Student: A tyrosine sits among leucines and charged residues on a helical face of Prp, the ribosomal-processing cysteine protease from Blautia. What does a nanobody need in order to fit there?

The target sequence is: MIHVRVHKNGIEMYGHAECSVNGQDIVCAAISALTCSLINSLSDLAMENIRQETGSGMTVIAWQKLTDKGKLLVDSWYLSLLDINREYNCIKFI

The starting nanobody is: QVQLVESGGGLVQPGGSLRLSCAASGFTISSYMMTWVRQAPGKGPEWIAVIRKSGITDRTDSTKGRFTISRDNAKNTLYLQMTSLKPEDTALYYCAKIAHITSFGDKDYRGPGTQVTVSS

Predicted structure:
Amino acid sequence: MIHVRVHKNGIEMYGHAECSVNGQDIVCAAISALTCSLINSLSDLAMENIRQETGSGMTVIAWQKLTDKGKLLVDSWYLSLLDINREYNCIKFI
Amino acid sequence: QVQLVESGGGLVQPGGSLRLSCAASGFTISSYMMTWVRQAPGKGPEWIAVIRKSGITDRTDSTKGRFTISRDNAKNTLYLQMTSLKPEDTALYYCAKIAHITSFGDKDYRGPGTQVTVSS
């Protein structure tokens, strides 16, 4: 189960996908690709000042404030995770 | 002018049910992604459920199976059907026209809310 929390100053993700055997690798790869794309898009496209921290099976993205562009990118990423979870049921949104 | 007005809250016993309504004016709700959010005393806002333009719905895990978002396009009204209510569900519930699915607190995107209190 992958846990995802979004709040006004950041994103916190931890855990592992524990869906069916056929879906586990696909889900981990999809979430990793989308999260990497989000980090790069926030920095390079929306010009946001973000920090990224990884440790102990956890990913943290942090910011003081996002512009409307940055908020849209986070929402796009979150919507994609909702779509993945509808199919595979391996993400918990907290 | 965009306006959202929530109603249907109140005092309910644990295990009870409520249907919250959010009447919208100044825009067509079926043209937007709409959401329900709650805020408990001393806590930050918590996203509950969304309904997309397409009618696809999504919800937080804490309400999965108990709370259902829906809309009536003819009445321009959003609903939250709440069942099996628990004391932990006590909060101010409000609807929002989403510009941002994860953004909360911008008053231009939400109504004033309706209080739900779950207590014996």
């Amino acid at each position: 189960m992958i846990h995802v929390r979004v709040h006004k100053n950041g994103i916190e993700m931890y855990g592992h996908a524990e869906c069916s055997v056929n879906g586990q690798d696909i889900v981990c790869a999809a979430i990793s690709a989308l999260t990497c794309s989000l980090i790069n898009s926030l920095s390079d496209l929306a010009m946001e000042n973000i920090r990224q921290e990884t440790g102990s099976g956890m990913t943290v993205i942090a910011w003081q404030k996002l512009t409307d562009k940055g908020k849209l990118l986070v929402d796009s990423w979150y919507l994609s995770l909702l779509d993945i979870n509808r199919e595979y049921n391996c993400i918990k949104f907290i | 002018q965009v306006q959202l007005v929530e109603s249907g809250g109140g005092l309910v016993q644990p295990g009870g049910s409520l249907r919250l309504s959010c009447a919208a004016s100044g825009f067509t709700i079926s043209s937007y992604m709409m959401t329900w959010v709650r805020q408990a005393p001393g806590k930050g806002p918590e996203w509950i459920a969304v309904i997309r333009k397409s009618g696809i719905t999504d919800r937080t895990d804490s309400t999965k199976g108990r709370f259902t978002i829906s809309r009536d396009n003819a009445k321009n009204t959003l609903y939250l059907q709440m069942t099996s209510l628990k004391p932990e569900d006590t909060a101010l519930y409000y609807c929002a026209k989403i510009a941002h699915i994860t953004s909360f607190g911008d008053k231009d995107y939400r109504g004033p809310g309706t209080q739900v209190t779950v207590s014996s």

Tutor: Every structure and binding effect here is predicted by computer, with nothing measured at the bench. Numbering runs sequentially along each chain, without an antibody scheme. That tyrosine is the target's Y78, on a helix with K71, D75, L79, L82, D83 and R86. All the changes are in the binder.

Student: What does I to V at position 56, in CDR2, do?

Tutor: Predicted binding is essentially unchanged. Isoleucine only grazes the target's R86, as does the smaller valine, so the missing carbon probably has little to do. The starting design remains the parent sequence, the one on which each mutant is built and against which it is judged.

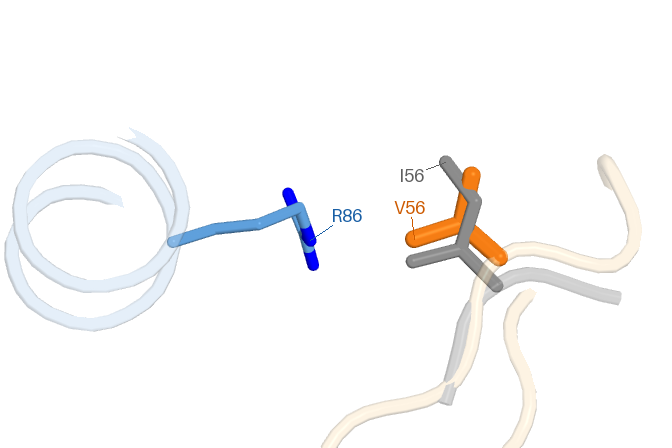
I to V at position 56 near target R86, with the old side chain gray, the new one orange and the target blue. Only one of the repeated predictions is pictured each time, with dashes for its possible hydrogen bonds; the description keeps to bonds found in a majority of the models.

Student: And H to R at position 100, in CDR3?

Tutor: That mutant ranks worse. Histidine rests against the target's K71. The arginine version has no reliable pose, though placing a positive charge beside a lysine is a plausible problem.

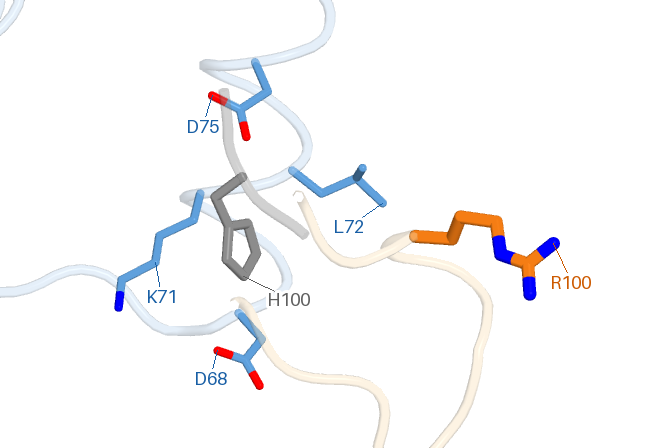
H to R at position 100, overlaid on the parent's pose, with target D68, K71, L72 and D75.

Student: What about R to N at position 52, in CDR2?

Tutor: Predicted affinity falls. Arginine lies against the target's L79 and forms a salt bridge with its D83. The mutant cannot be placed with confidence, but a short, neutral asparagine seems unlikely to do both jobs.

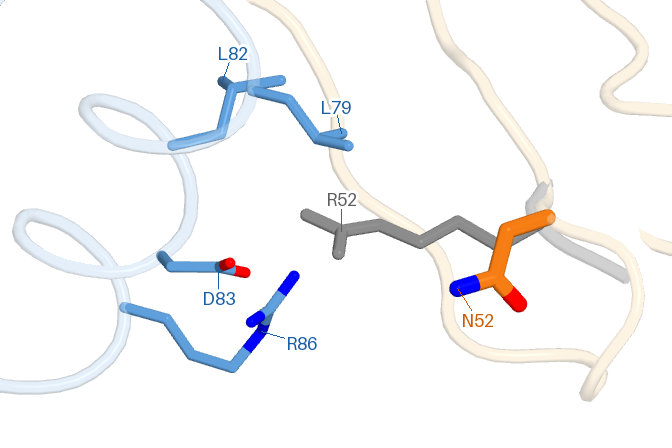
R to N at position 52, overlaid on the parent's pose, with target L79, L82, D83 and R86.

Student: How does I to Q at position 101 fare?

Tutor: It comes out behind in the prediction. This CDR3 isoleucine nestles against the target's D75 and Y78, and its backbone hydrogen-bonds to D75. Where glutamine would sit is uncertain; its polar tip may suit that spot less well.

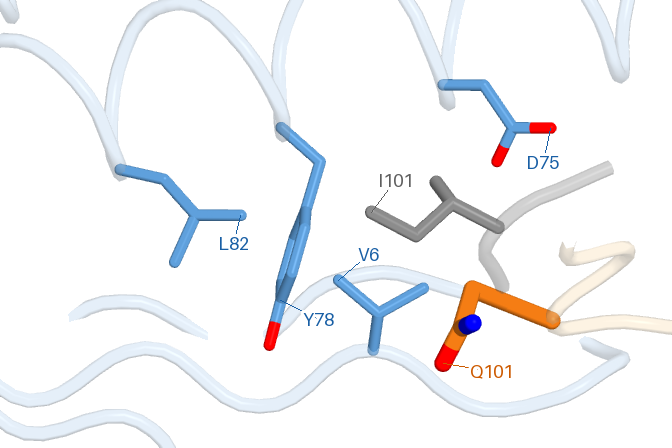
I to Q at position 101, overlaid on the parent's pose, with target V6, D75, Y78 and L82.

Student: And S to E at position 103, in the same loop?

Tutor: Predicted binding is greatly improved, and this mutant becomes the parent sequence. Serine hardly reaches the target's K71, whereas the longer, negative glutamate forms a salt bridge with it, a likely source of the gain.

The pose also shifts. Binder H100 now leans on target D75, and binder D58 on target R86. In the binder's framework, W47 trades contact with target Y78 for F93, and D61 lets go of target K92 and F93.

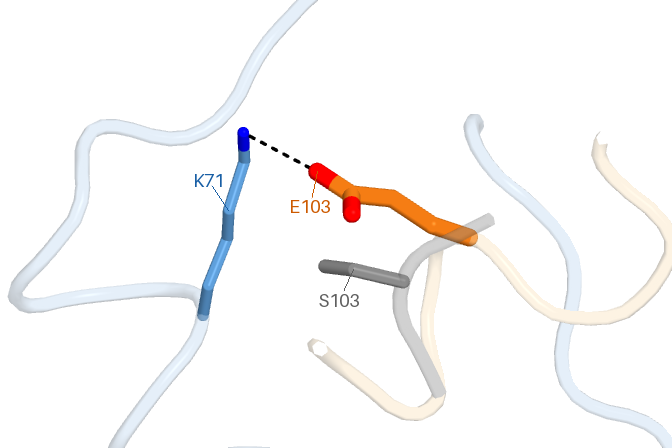
S to E at position 103, with target K71.

Student: What does R to N at position 52 do in this new parent sequence?

Tutor: It ranks far worse. Arginine still spans the target's L79 and D83, and the asparagine mutant again has no trustworthy pose. The added salt bridge in CDR3 apparently cannot stand in for this one.

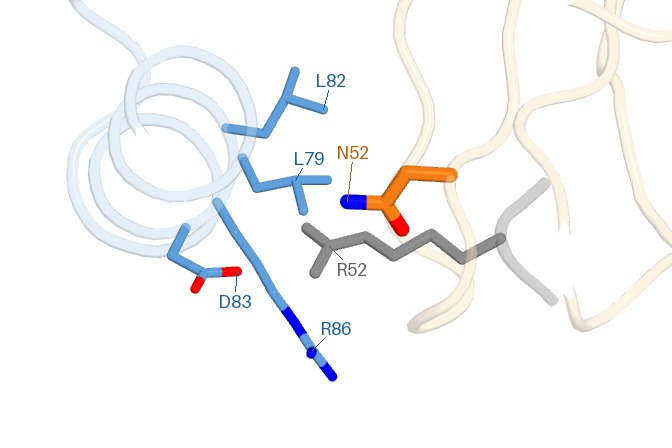
R to N at position 52, with target L79, L82, D83 and R86.

Student: What about G to Y at position 105, in CDR3?

Tutor: The change is predicted to be helpful and joins the parent sequence. Neither residue keeps a lasting contact with the target, so direct contacts don't explain the result. Binder W47 gains a hydrogen bond to target Y78, which may point to an indirect effect.

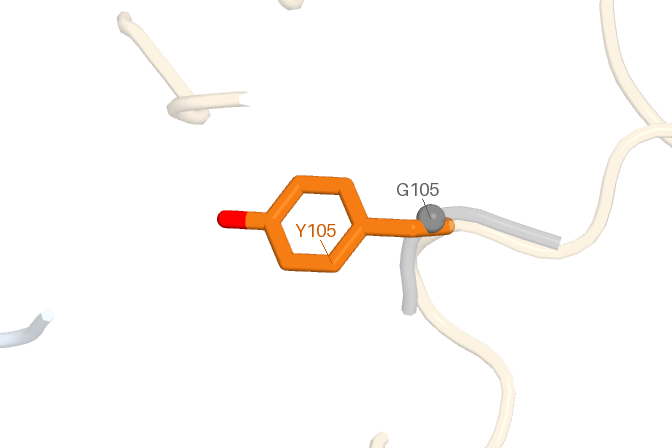
G to Y at position 105, with no target residue near enough to draw.

Student: And R to H at position 52?

Tutor: Predicted affinity falls sharply. Histidine touches the target's L82 in place of L79, and the bridge to D83 is gone. Binder W47 also loses target Y78 and L82, and binder D58 stops resting against target R86. A new contact between binder I101 and target V74 seems poor compensation.

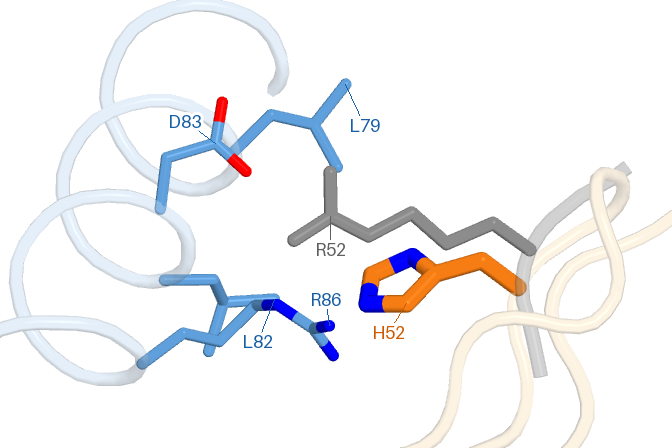
R to H at position 52, with target L79, L82, D83 and R86.

Student: How does H to N at position 100 compare?

Tutor: Predicted binding is reduced. Histidine presses against the target's K71 and D75 and hydrogen-bonds to D75. Asparagine keeps the K71 contact and the hydrogen bond but loses the packing against D75, suggesting that the ring's surface matters too.

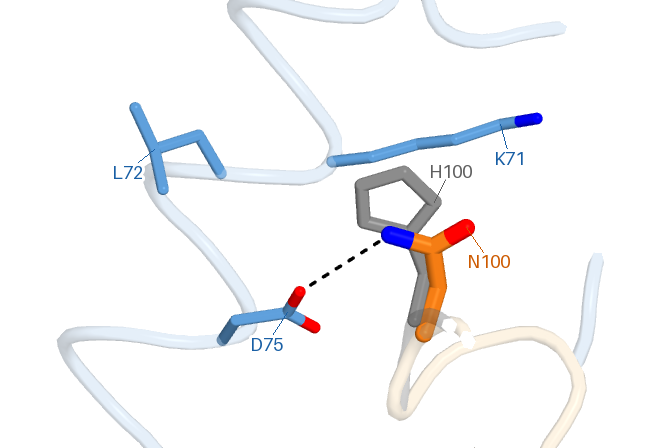
H to N at position 100, with target K71, L72 and D75.

Student: And H to G at position 100?

Tutor: That one comes out far behind in the prediction. With no side chain, glycine only brushes the target's D75, giving up both the packing and the hydrogen bond, which probably explains the larger drop. Binder W47 also loses its bond to target Y78, and binder I56 and D58 lose their packing against target R86.

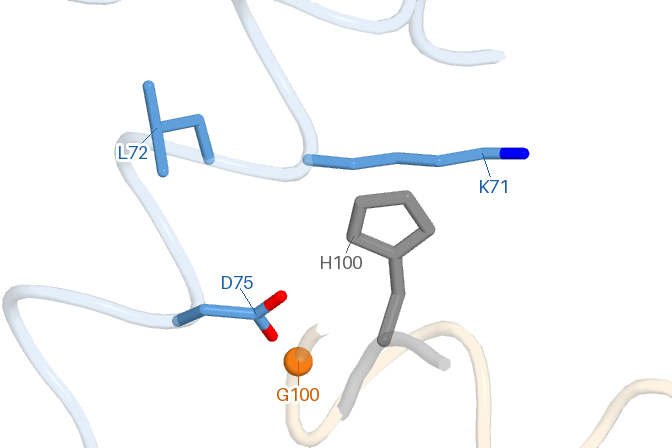
H to G at position 100, with target K71, L72 and D75.

Student: What happens with R to F at position 52?

Tutor: It ranks worse. Phenylalanine covers the target's Y78, L79 and L82 but cannot pair with D83. Other contacts rearrange: binder D61 gains a salt bridge to target K92, while binder W47 loses target Y78 and L82. Broader hydrophobic contact does not appear to replace what arginine offers.

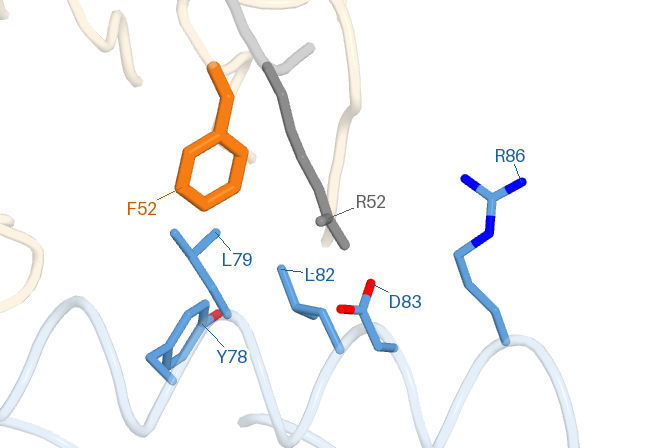
R to F at position 52, with target Y78, L79, L82, D83 and R86.

Student: And D to N at position 58, in CDR2?

Tutor: It is predicted to be harmless, but brings no clear gain and is not kept. Both residues sit against the target's L82 and R86. Asparagine exchanges the salt bridge with R86 for a hydrogen bond to the backbone of L82, so this charge pair looks replaceable.

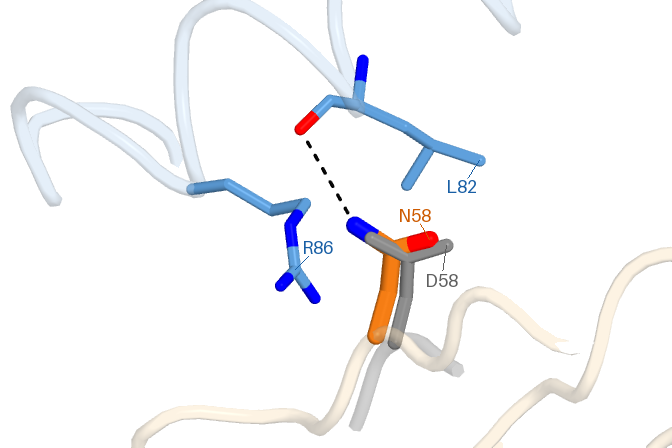
D to N at position 58, with target L82 and R86.

Student: What about I to Y at position 101?

Tutor: The two rank about level, so isoleucine stays. Tyrosine retains the contacts with the target's D75 and Y78, leaves V6 and reaches L79 and L82. Binder W47 and F104 gain contact with target Y78, but binder E103 loses its bridge to target K71, and packing around target R86 thins. The gains and losses may cancel.

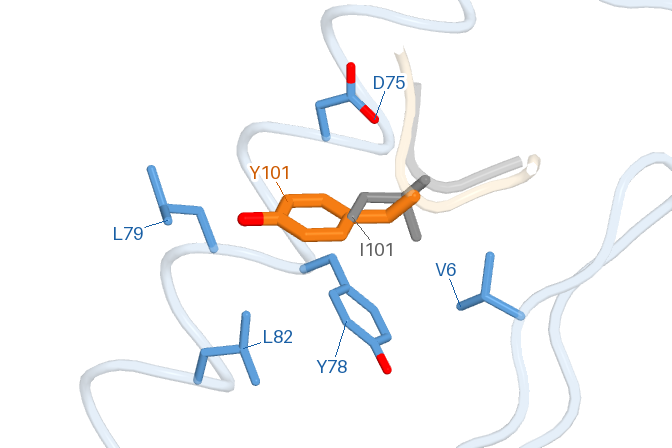
I to Y at position 101, with target V6, D75, Y78, L79 and L82.

Student: And F to M at position 104, in CDR3?

Tutor: Predicted affinity rises, making this the new parent sequence. Phenylalanine has no consistent target contact, and methionine only skims the target's Y78. A flexible side chain might fit the loop more easily, but the contacts offer little explanation.

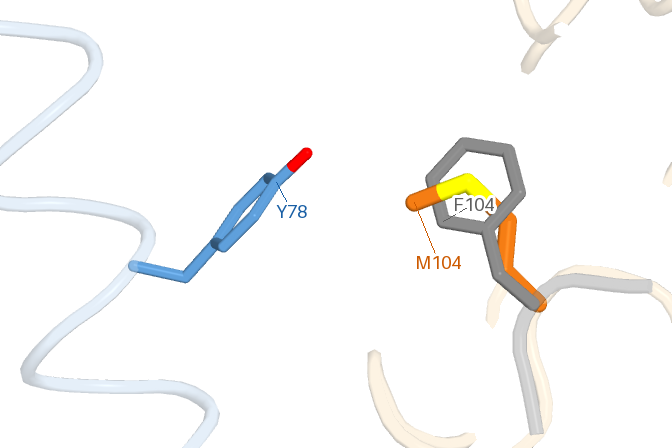
F to M at position 104, with target Y78.

Student: How does R to Y at position 52 fare?

Tutor: Predicted binding is greatly reduced. Tyrosine keeps contact with the target's L79 and adds L82, but forfeits the salt bridge to D83. As with the other rings here, binder W47 loses target Y78 and L82, and this time the backbone of binder T57 also loses a hydrogen bond to target R86. Arginine may help seat the surrounding interface.

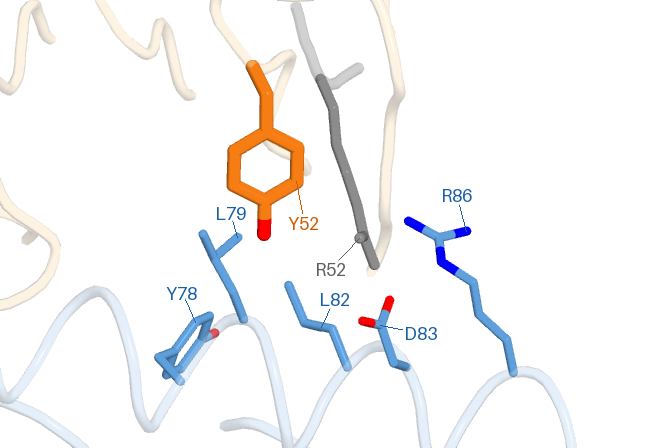
R to Y at position 52, with target Y78, L79, L82, D83 and R86.

Student: What about I to N at position 101?

Tutor: The change is predicted to be very harmful. Asparagine preserves the backbone bond to the target's D75 and the contact with Y78, but no longer fits against V6 or D75. Binder W47 loses its bond to target Y78, and binder E103 its packing against target K71. Since both amides fall behind while tyrosine holds level, this position seems to need hydrophobic bulk.

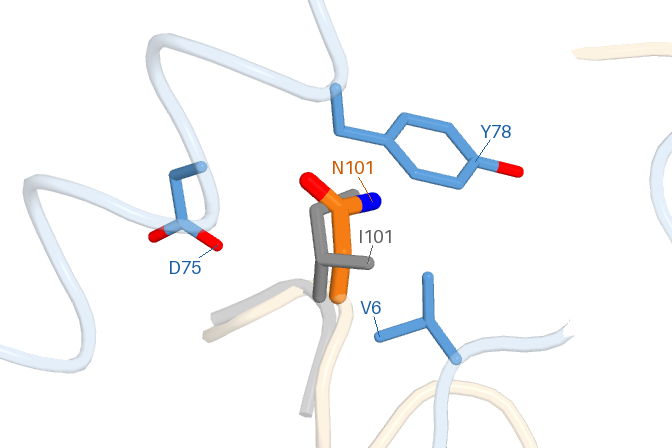
I to N at position 101, with target V6, D75 and Y78.

Student: And M to S at position 33, in CDR1?

Tutor: This mutant ranks worse. Methionine makes only glancing contact with the target's L82, and serine makes none that persists. So small a difference hardly explains the result; methionine may support neighboring binder residues.

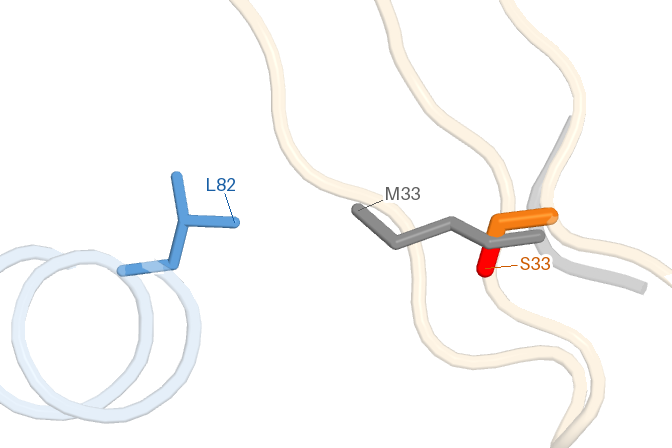
M to S at position 33, with target L82.

Student: Which sequence ranks best overall?

Tutor: The one carrying S to E at position 103, F to M at position 104 and G to Y at position 105. It comes out far ahead of the start in the prediction, with a confidently modelled interface.

Its sequence is: QVQLVESGGGLVQPGGSLRLSCAASGFTISSYMMTWVRQAPGKGPEWIAVIRKSGITDRTDSTKGRFTISRDNAKNTLYLQMTSLKPEDTALYYCAKIAHITEMYDKDYRGPGTQVTVSS

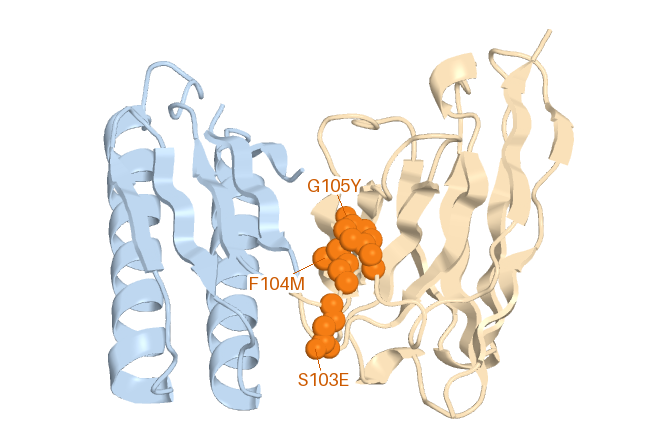
The final complex, with the target pale blue, the binder pale orange and side chains that differ from the start as orange spheres.

Student: So what does this target want from a binder?

Tutor: The predictions favor hydrophobic cover for the middle of the helix, with a complementary charge on either side. One charge is binder R52, lying along target L79 to reach D83; the other is binder E103, paired with target K71.

Between them, the preference is for histidine at binder position 100, both packing against and hydrogen-bonding to target D75, and a bulky, largely hydrophobic residue at 101 against target Y78. Binder W47 meets target Y78, L82 and F93, while binder T57 and D58 hold target R86, with asparagine also tolerated at 58. Binder M33, M104 and Y105 are favored despite little or no direct contact.

The predictions argue against trading the binder's arginine at 52 for an amide or a ring, shrinking 100 or making it arginine, putting a polar amide at 101, and cutting 33 back to serine.